# Designing a minibinder for a DUF192 protein

Our target is a DUF192 domain-containing protein from Sphingomonadales.

Target sequence: MMTALFKPLGFKPFGLVAALALVACNGETAEATPEPTATAGETAANDNVDPDSGLEVIDVTVTTDEGTHTFRTEVAATDQQKARGMMFRSEMAPDTAMLFPYEAPRDLGFWMRNVSLELDIIFIAQDGTIINIEAGEPYNEESVFSEAPAIAVLELLGGTSAELGIEPGDTVSWEQ

Starting binder: MSEEEKERRRRELFRKDFEIAKEFVRKLEAEGVKGVPLSLDYDVKKDGSIHINIDPKYIELFKKFYEENR

Predicted complex (target, then binder):
Amino acid sequence: MMTALFKPLGFKPFGLVAALALVACNGETAEATPEPTATAGETAANDNVDPDSGLEVIDVTVTTDEGTHTFRTEVAATDQQKARGMMFRSEMAPDTAMLFPYEAPRDLGFWMRNVSLELDIIFIAQDGTIINIEAGEPYNEESVFSEAPAIAVLELLGGTSAELGIEPGDTVSWEQ
Amino acid sequence: MSEEEKERRRRELFRKDFEIAKEFVRKLEAEGVKGVPLSLDYDVKKDGSIHINIDPKYIELFKKFYEENR
Repeated sequence: MMTALFKPLGFKPFGLVAALALVACNGETAEATPEPTATAGETAANDNVDPDSGLEVIDVTVTTDEGTHTFRTEVAATDQQKARGMMFRSEMAPDTAMLFPYEAPRDLGFWMRNVSLELDIIFIAQDGTIINIEAGEPYNEESVFSEAPAIAVLELLGGTSAELGIEPGDTVSWEQ
Repeated sequence: MSEEEKERRRRELFRKDFEIAKEFVRKLEAEGVKGVPLSLDYDVKKDGSIHINIDPKYIELFKKFYEENR
């Protein structure tokens, strides 16, 4: 079901797109979205929001056999934020990331249209393990896909996974 | 059909639908629409349903394009 804002999707039932699917999607799924935001009131304030992008920021940790690595991570939580992703960004600090979380496991596809950065695209299973890691070359419109249903994607600056020894089967964790 | 085969068929259908959605974005941009964002995902619990995130004013056009290209 679309978790869509009225704006991006407009279709009520995706079943109509699949033609004979009478899903009617009356039940718009996409309930129960885990909150990506720390609960906090407006305490010290903007620590959990990137001032340039306005996205929520959290720590995401990757655990390998050799140790742990923590990234300051912008969260693309809404459909519109996910659709934009890293488009039009000209730089990315090597200890930062972008997380694309979903409410339930899904087949996912990504491409590098309008992305000038080289990226590592990491598909994450529901249990937090890395399914596959794909290289995103600048502006490459060839699709990369999750090899199994994923509940999130983590994007790092290209080459970071190789440098840190991050591999399929390693664990990614973050607090909701 | 085995669960493994069902999952393979679902992924194949998703990947084909993703390519159709990409072609739609390219068509819009070739016609002068700028910076069209696209997000597409496939709920594993629904047979063949797709979730597409595009500006609502293009949804009916996408549905027509999808039916012509599926």

Every structure and binding outcome here is a prediction, untested by experiment.

## The first helix and its surroundings

We begin with K22→I, L38→W and Y66→W. This mutant scores far below the starting binder, our working design. Binder K22 ordinarily lies against target W111 and hydrogen-bonds to S143 and the E141 backbone, bonds isoleucine cannot make. That may matter, but the mutant has no reliable pose to inspect.

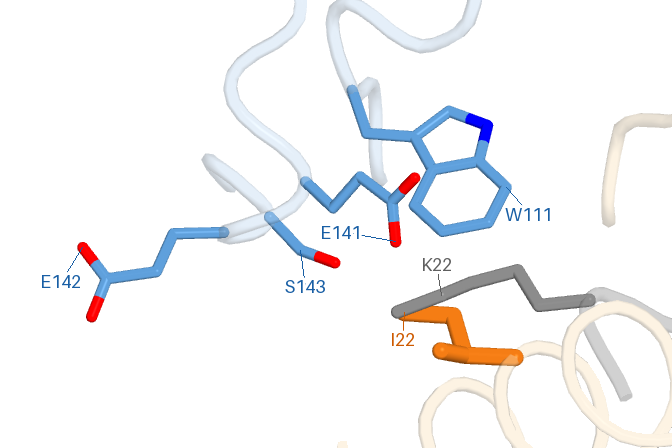
K22→I beside target W111, E141 and S143, with the old side chain gray, the new orange and target residues blue. The close-ups each come from a single predicted structure, whose polar contacts are dashed; the text goes by what most predictions agree on, which may be fewer bonds.

Next comes K22→R with Y66→N, predicted to bind far more weakly. Arginine keeps the charge, and binder Y66 has no stable contact to lose, yet no convincing complex emerges. The contacts leave this unexplained.

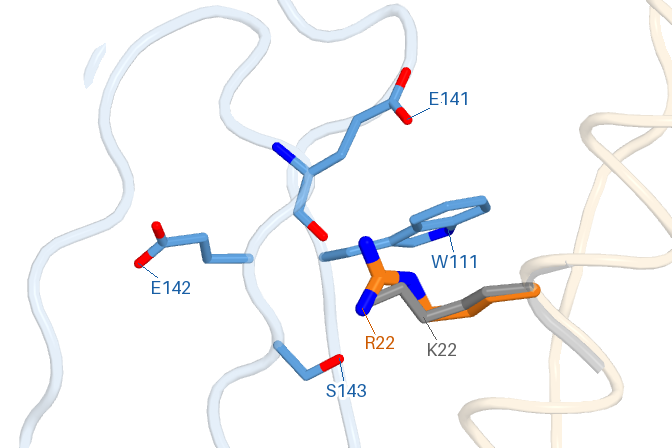
K22→R, laid onto the earlier pose, near target W111, E141 and S143.

What about F14→I with I59→Y? The pair underperforms in silico. Binder F14 covers target D107, L108, G109 and F145, whereas the smaller isoleucine reaches only D107. The new tyrosine hydrogen-bonds to target D79, but the binder shifts and its R15 loses a salt bridge to target E147.

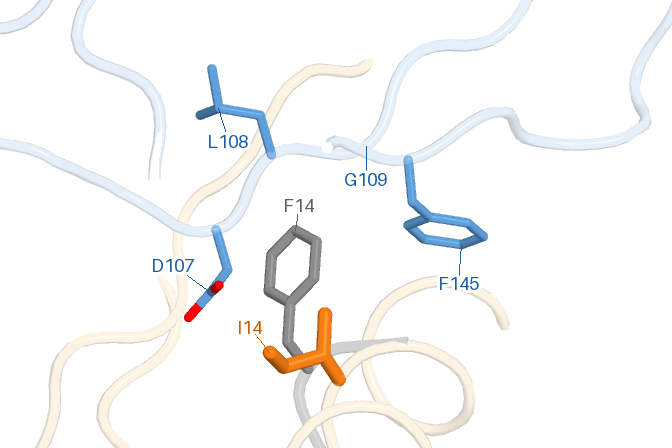
F14→I beside target D107, L108, G109 and F145.

Now take R10→K, E19→G and I50→F, which together score far below the working design. The binder cannot be placed reliably. Originally, its R10 pairs with target D107 and its E19 hydrogen-bonds to target S143. Glycine removes that bonding group and may loosen the helix, though we cannot single it out.

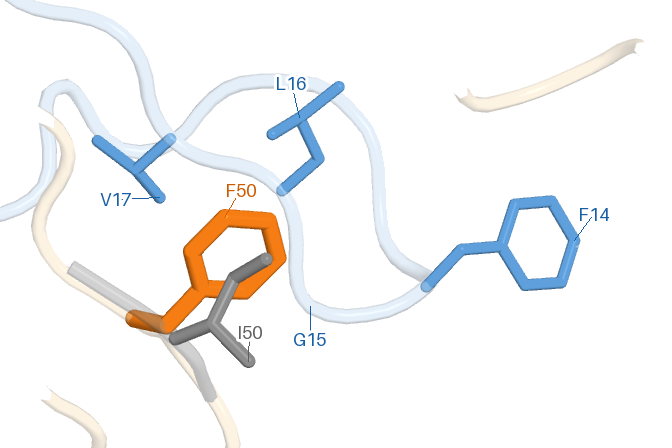
I50→F with the target's F14, G15, L16 and V17.

## Around the target's W111

Our next mutant, L38→M with F62→Y, is predicted to bind more tightly. Leucine only grazes target A83 and W111, while flexible methionine settles against the W111 ring. As the pose adjusts, binder F18 also reaches that ring, and binder K45 meets target P105. Position 62 has no consistent contact before or after, so methionine is the likelier, though unproven, contributor. Both changes enter the working design.

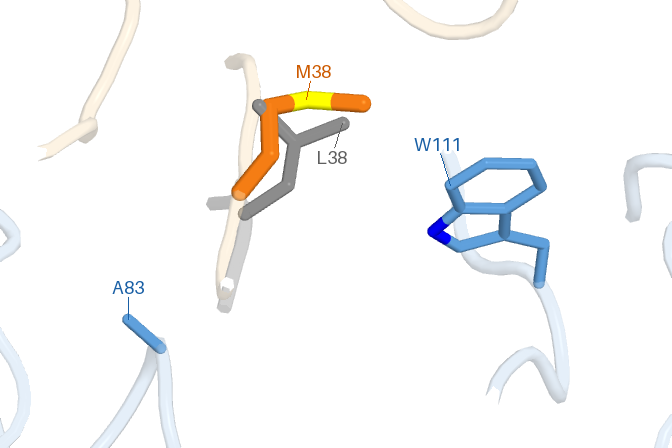
L38→M beside target A83 and W111.

From there, R15→F with K22→A is expected to be a much weaker binder. No dependable pose emerges. The changes remove the groups that bond to target E147, E141 and S143, suggesting that this acidic, polar stretch needs more than hydrophobic partners.

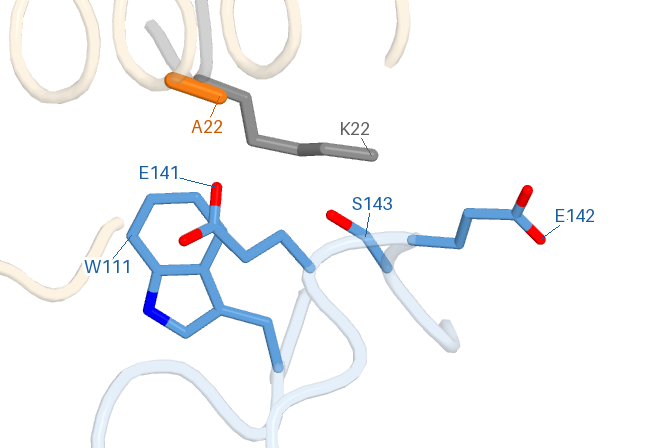
K22→A near target W111, E141 and S143.

## The strands and the helix face

Moving to the binder's strands, Y42→F with N53→I scores below the working design. Y42 rests on target D107 and pairs with its backbone; phenylalanine holds neither contact, and the binder docks differently. Isoleucine does lie closer against target D79, apparently without making up the loss.

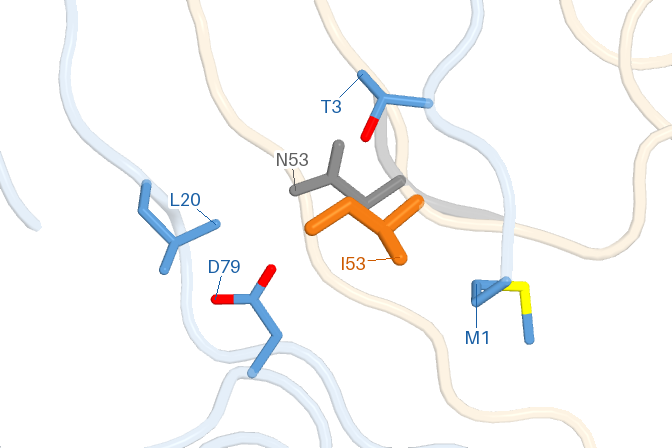
N53→I near target M1, T3 and D79, with the old binder laid onto the new pose.

Combine F14→Q with D41→T, and predicted binding is far weaker. Glutamine hydrogen-bonds to target D107 but gives up the ring's broad coverage. Threonine trades a salt bridge with target R106 for packing and a hydrogen bond with Y102. The shifted binder also loses bonds to target E147, S143 and P105.

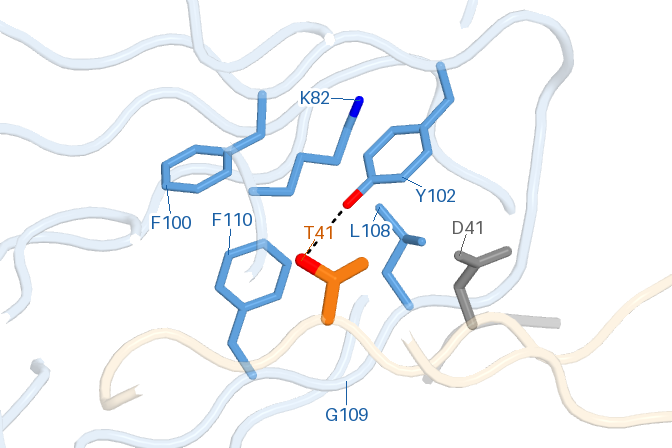
D41→T near target Y102, L108 and F110, with the old binder laid onto the new pose.

Next, V25→W with D41→Y underperforms in silico. The larger side chains keep the same target partners, W111 and R106 respectively. However, the salt bridges from binder D41 and D43 to R106 both disappear, so bulk seems a poor exchange here.

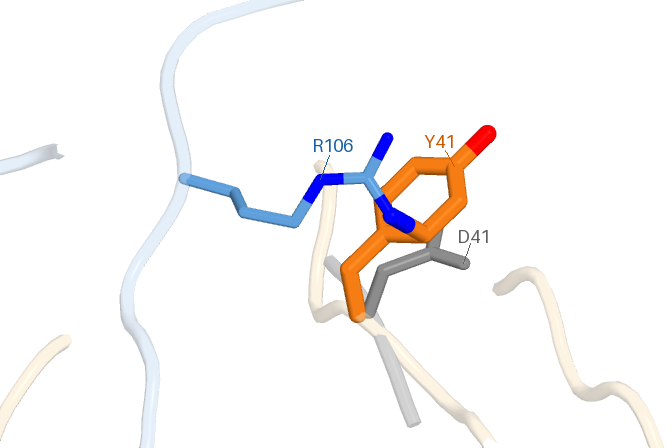
D41→Y beside target R106, with the old binder laid onto the new pose.

With F18→Y and H51→F, we get a design expected to be a weaker binder. Tyrosine adds a hydrogen bond to the target's G109 backbone but leaves F110 and W111 as the binder adopts another pose. The new phenylalanine only brushes target L5, F6 and P8. The lost aromatic packing may outweigh the added bond.

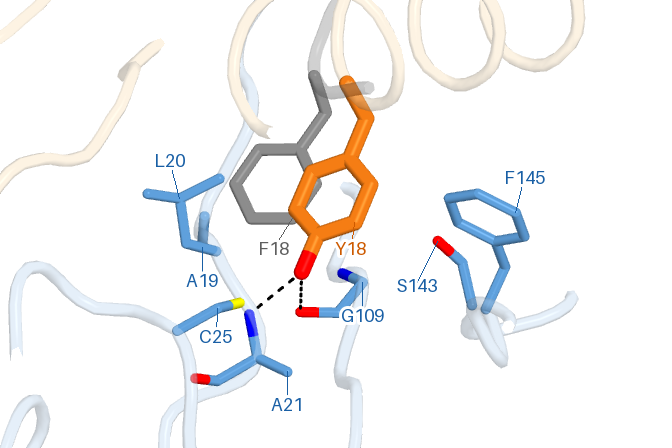
F18→Y near target G109, S143 and F145, with the old binder laid onto the new pose.

Consider R15→Q with D55→H, which scores below the working design. Glutamine still lies against target F145 but loses the salt bridge to E147 and the hydrogen bond to the S146 backbone. Binder position 55 has no lasting contact either way, which points toward the missing arginine.

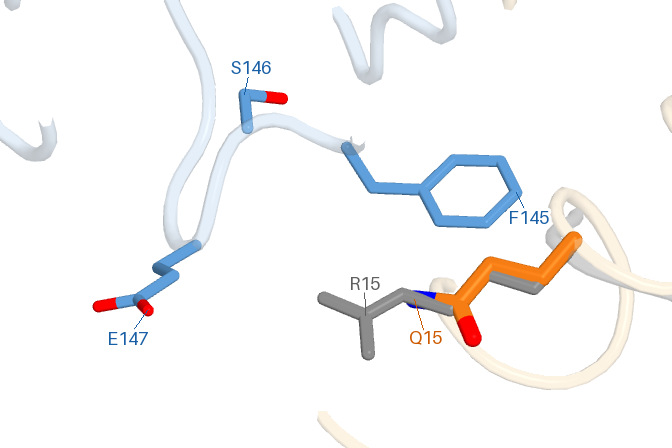
R15→Q beside target F145, S146 and E147.

Now F14→Y, R15→W and E19→K arrive together, and the mutant is predicted to bind far more weakly. The original residues engage target D107, F145, E147 and S143, among others. Without a trustworthy new pose, we cannot say which disturbance matters most.

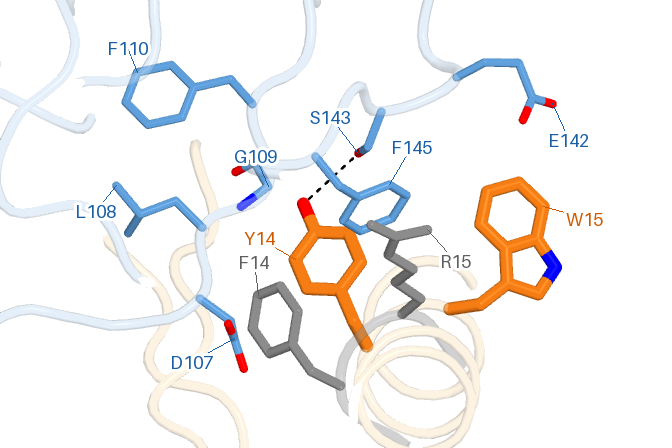
F14→Y and R15→W near target D107, G109, S143 and F145.

The mutant carrying V36→H, K45→I and P56→N underperforms in silico. Of the original residues, only K45 consistently touches the target, at P105, and none of the replacements holds a contact. Binder F18 and M38 also slip off target W111, suggesting an indirect cost through the shifted pose.

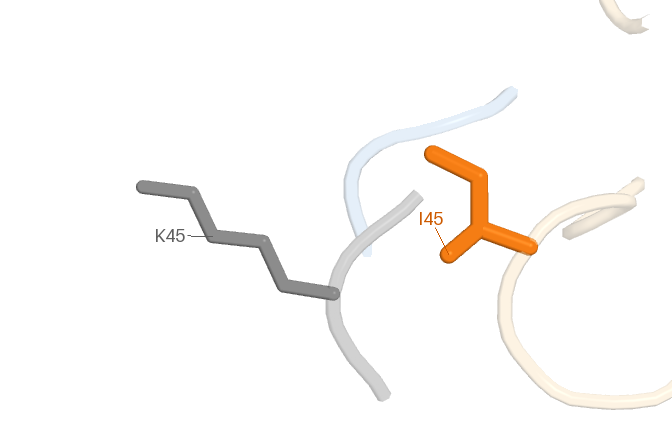
K45→I, with the old binder laid onto the new pose and no target residue near enough to draw.

How about F14→Y with R15→K? This mutant scores far below the working design. Tyrosine keeps the old packing and adds a hydrogen bond to the target's G109 backbone. Lysine stays on target F145 but loses E147 and S146, and the binder lets go of target P105. Positive charge alone may not replace arginine's reach and branched bonding group.

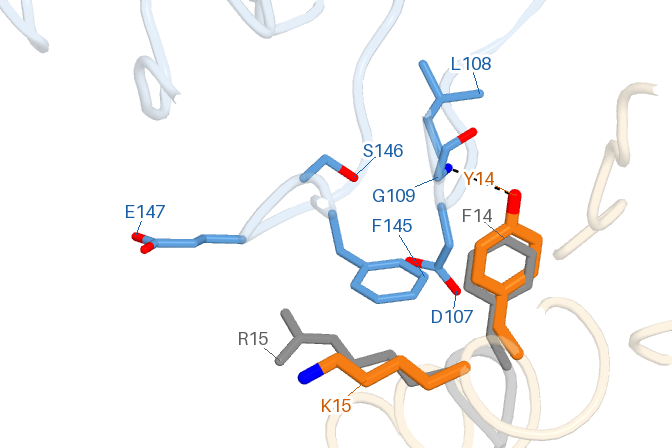
F14→Y and R15→K near target G109, F145, S146 and E147.

## The target's R106 loop and N-terminus

Next we have D41→T, Y42→Q and I50→L, which outperform the working design in silico. Threonine gives up the salt bridge but nestles among target Y102, R106 and L108. Glutamine preserves the backbone pairing with target D107 and adds another hydrogen bond to it, while leucine skims target A4 and L5. All three changes are carried forward. D41→T also appeared in the much poorer mutant with F14→Q, so the accompanying changes evidently matter.

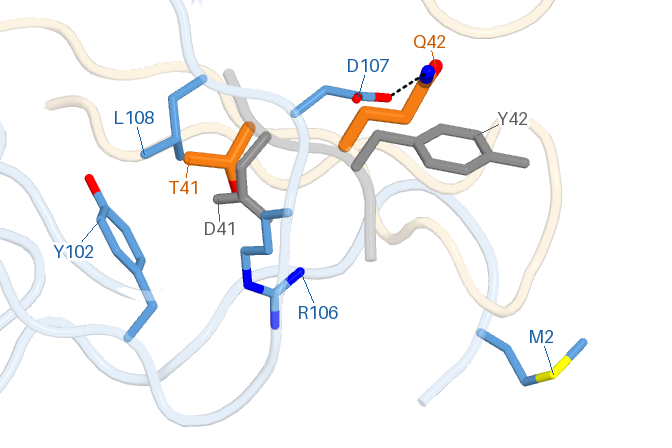
D41→T and Y42→Q beside target Y102, R106, D107 and L108.

Add S49→T and N53→T, and the design is predicted to bind more tightly. Binder position 49 gains a contact with target L5. Position 53 keeps target D79, adds M1 and T3, and hydrogen-bonds to T3. Threonine favors extended backbones and offers both a methyl and a hydroxyl, which plausibly suits this target strand. Binder T41 also gains a hydrogen bond to target R106. Both changes join the working design.

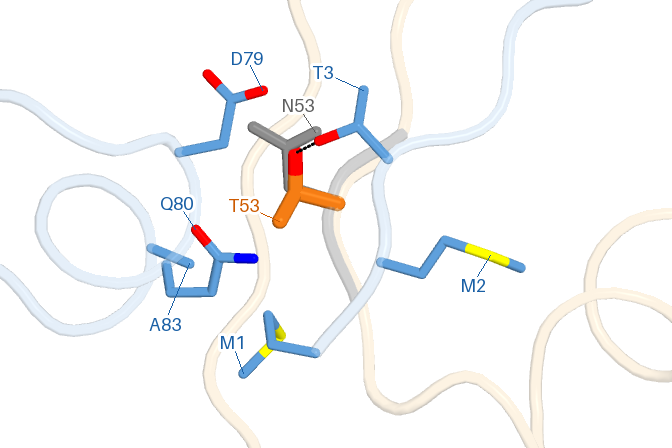
N53→T near target M1, T3 and D79, with the old binder laid onto the new pose.

Then T41→I, T49→P and Y66→L give a mutant expected to be a far weaker binder. Isoleucine retains packing with target R106 and L108 but loses Y102 and, lacking a hydroxyl, the hydrogen bond to R106. Proline loses target L5, and leucine drops faint contacts with target P8 and L9. Any of these could contribute, and none of the changes is kept.

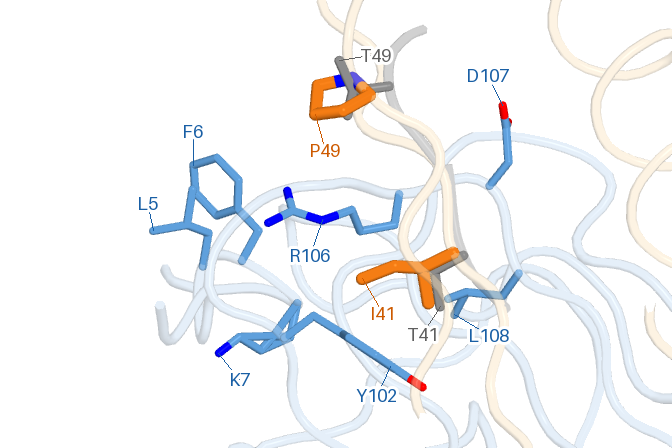
T41→I and T49→P near target L5, Y102, R106 and L108.

## The whole interface

The best design carries L38→M, D41→T, Y42→Q, S49→T, I50→L, N53→T and F62→Y. It scores far above the start, with a confidently predicted interface.

Final sequence: MSEEEKERRRRELFRKDFEIAKEFVRKLEAEGVKGVPMSLTQDVKKDGTLHITIDPKYIELYKKFYEENR

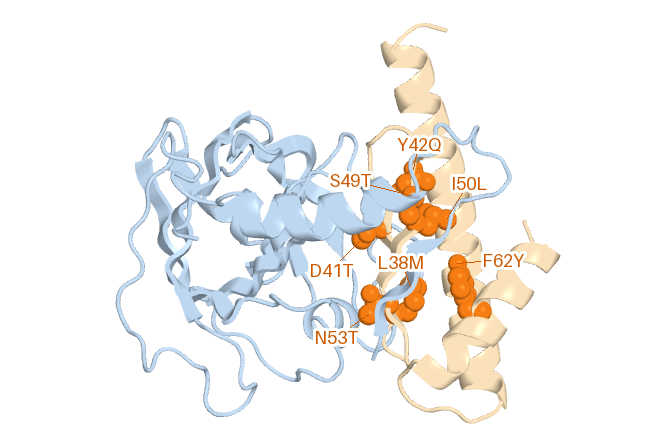
The final complex, with the target pale blue, the binder pale orange and side chains that differ from the start as orange spheres.

So what does this target want? On the binder's first helix, the predictions favor phenylalanines at 14 and 18, covering target D107 through F110 and F145. Around them, they favor long, charged side chains: R15 for target E147, E19 for target S143, and K22 for target W111, E141 and S143. Binder R10, R26 and E29 add salt bridges, and a flexible hydrophobic M38 lies against target W111.

Along the strands, the predictions favor side chains that are polar but uncharged: T41 at target R106, Q42 at target D107, and threonines at 49 and 53 by the target's N-terminal strand. Binder L50, I52 and I54 pair their backbones with that strand, at F6, A4 and M2.

They disfavor mutants that replace binder F14, R15, F18 or K22, even conservatively, or that put tyrosine or isoleucine at 41 or proline at 49. Because every mutant combines changes, each of these preferences remains an inference.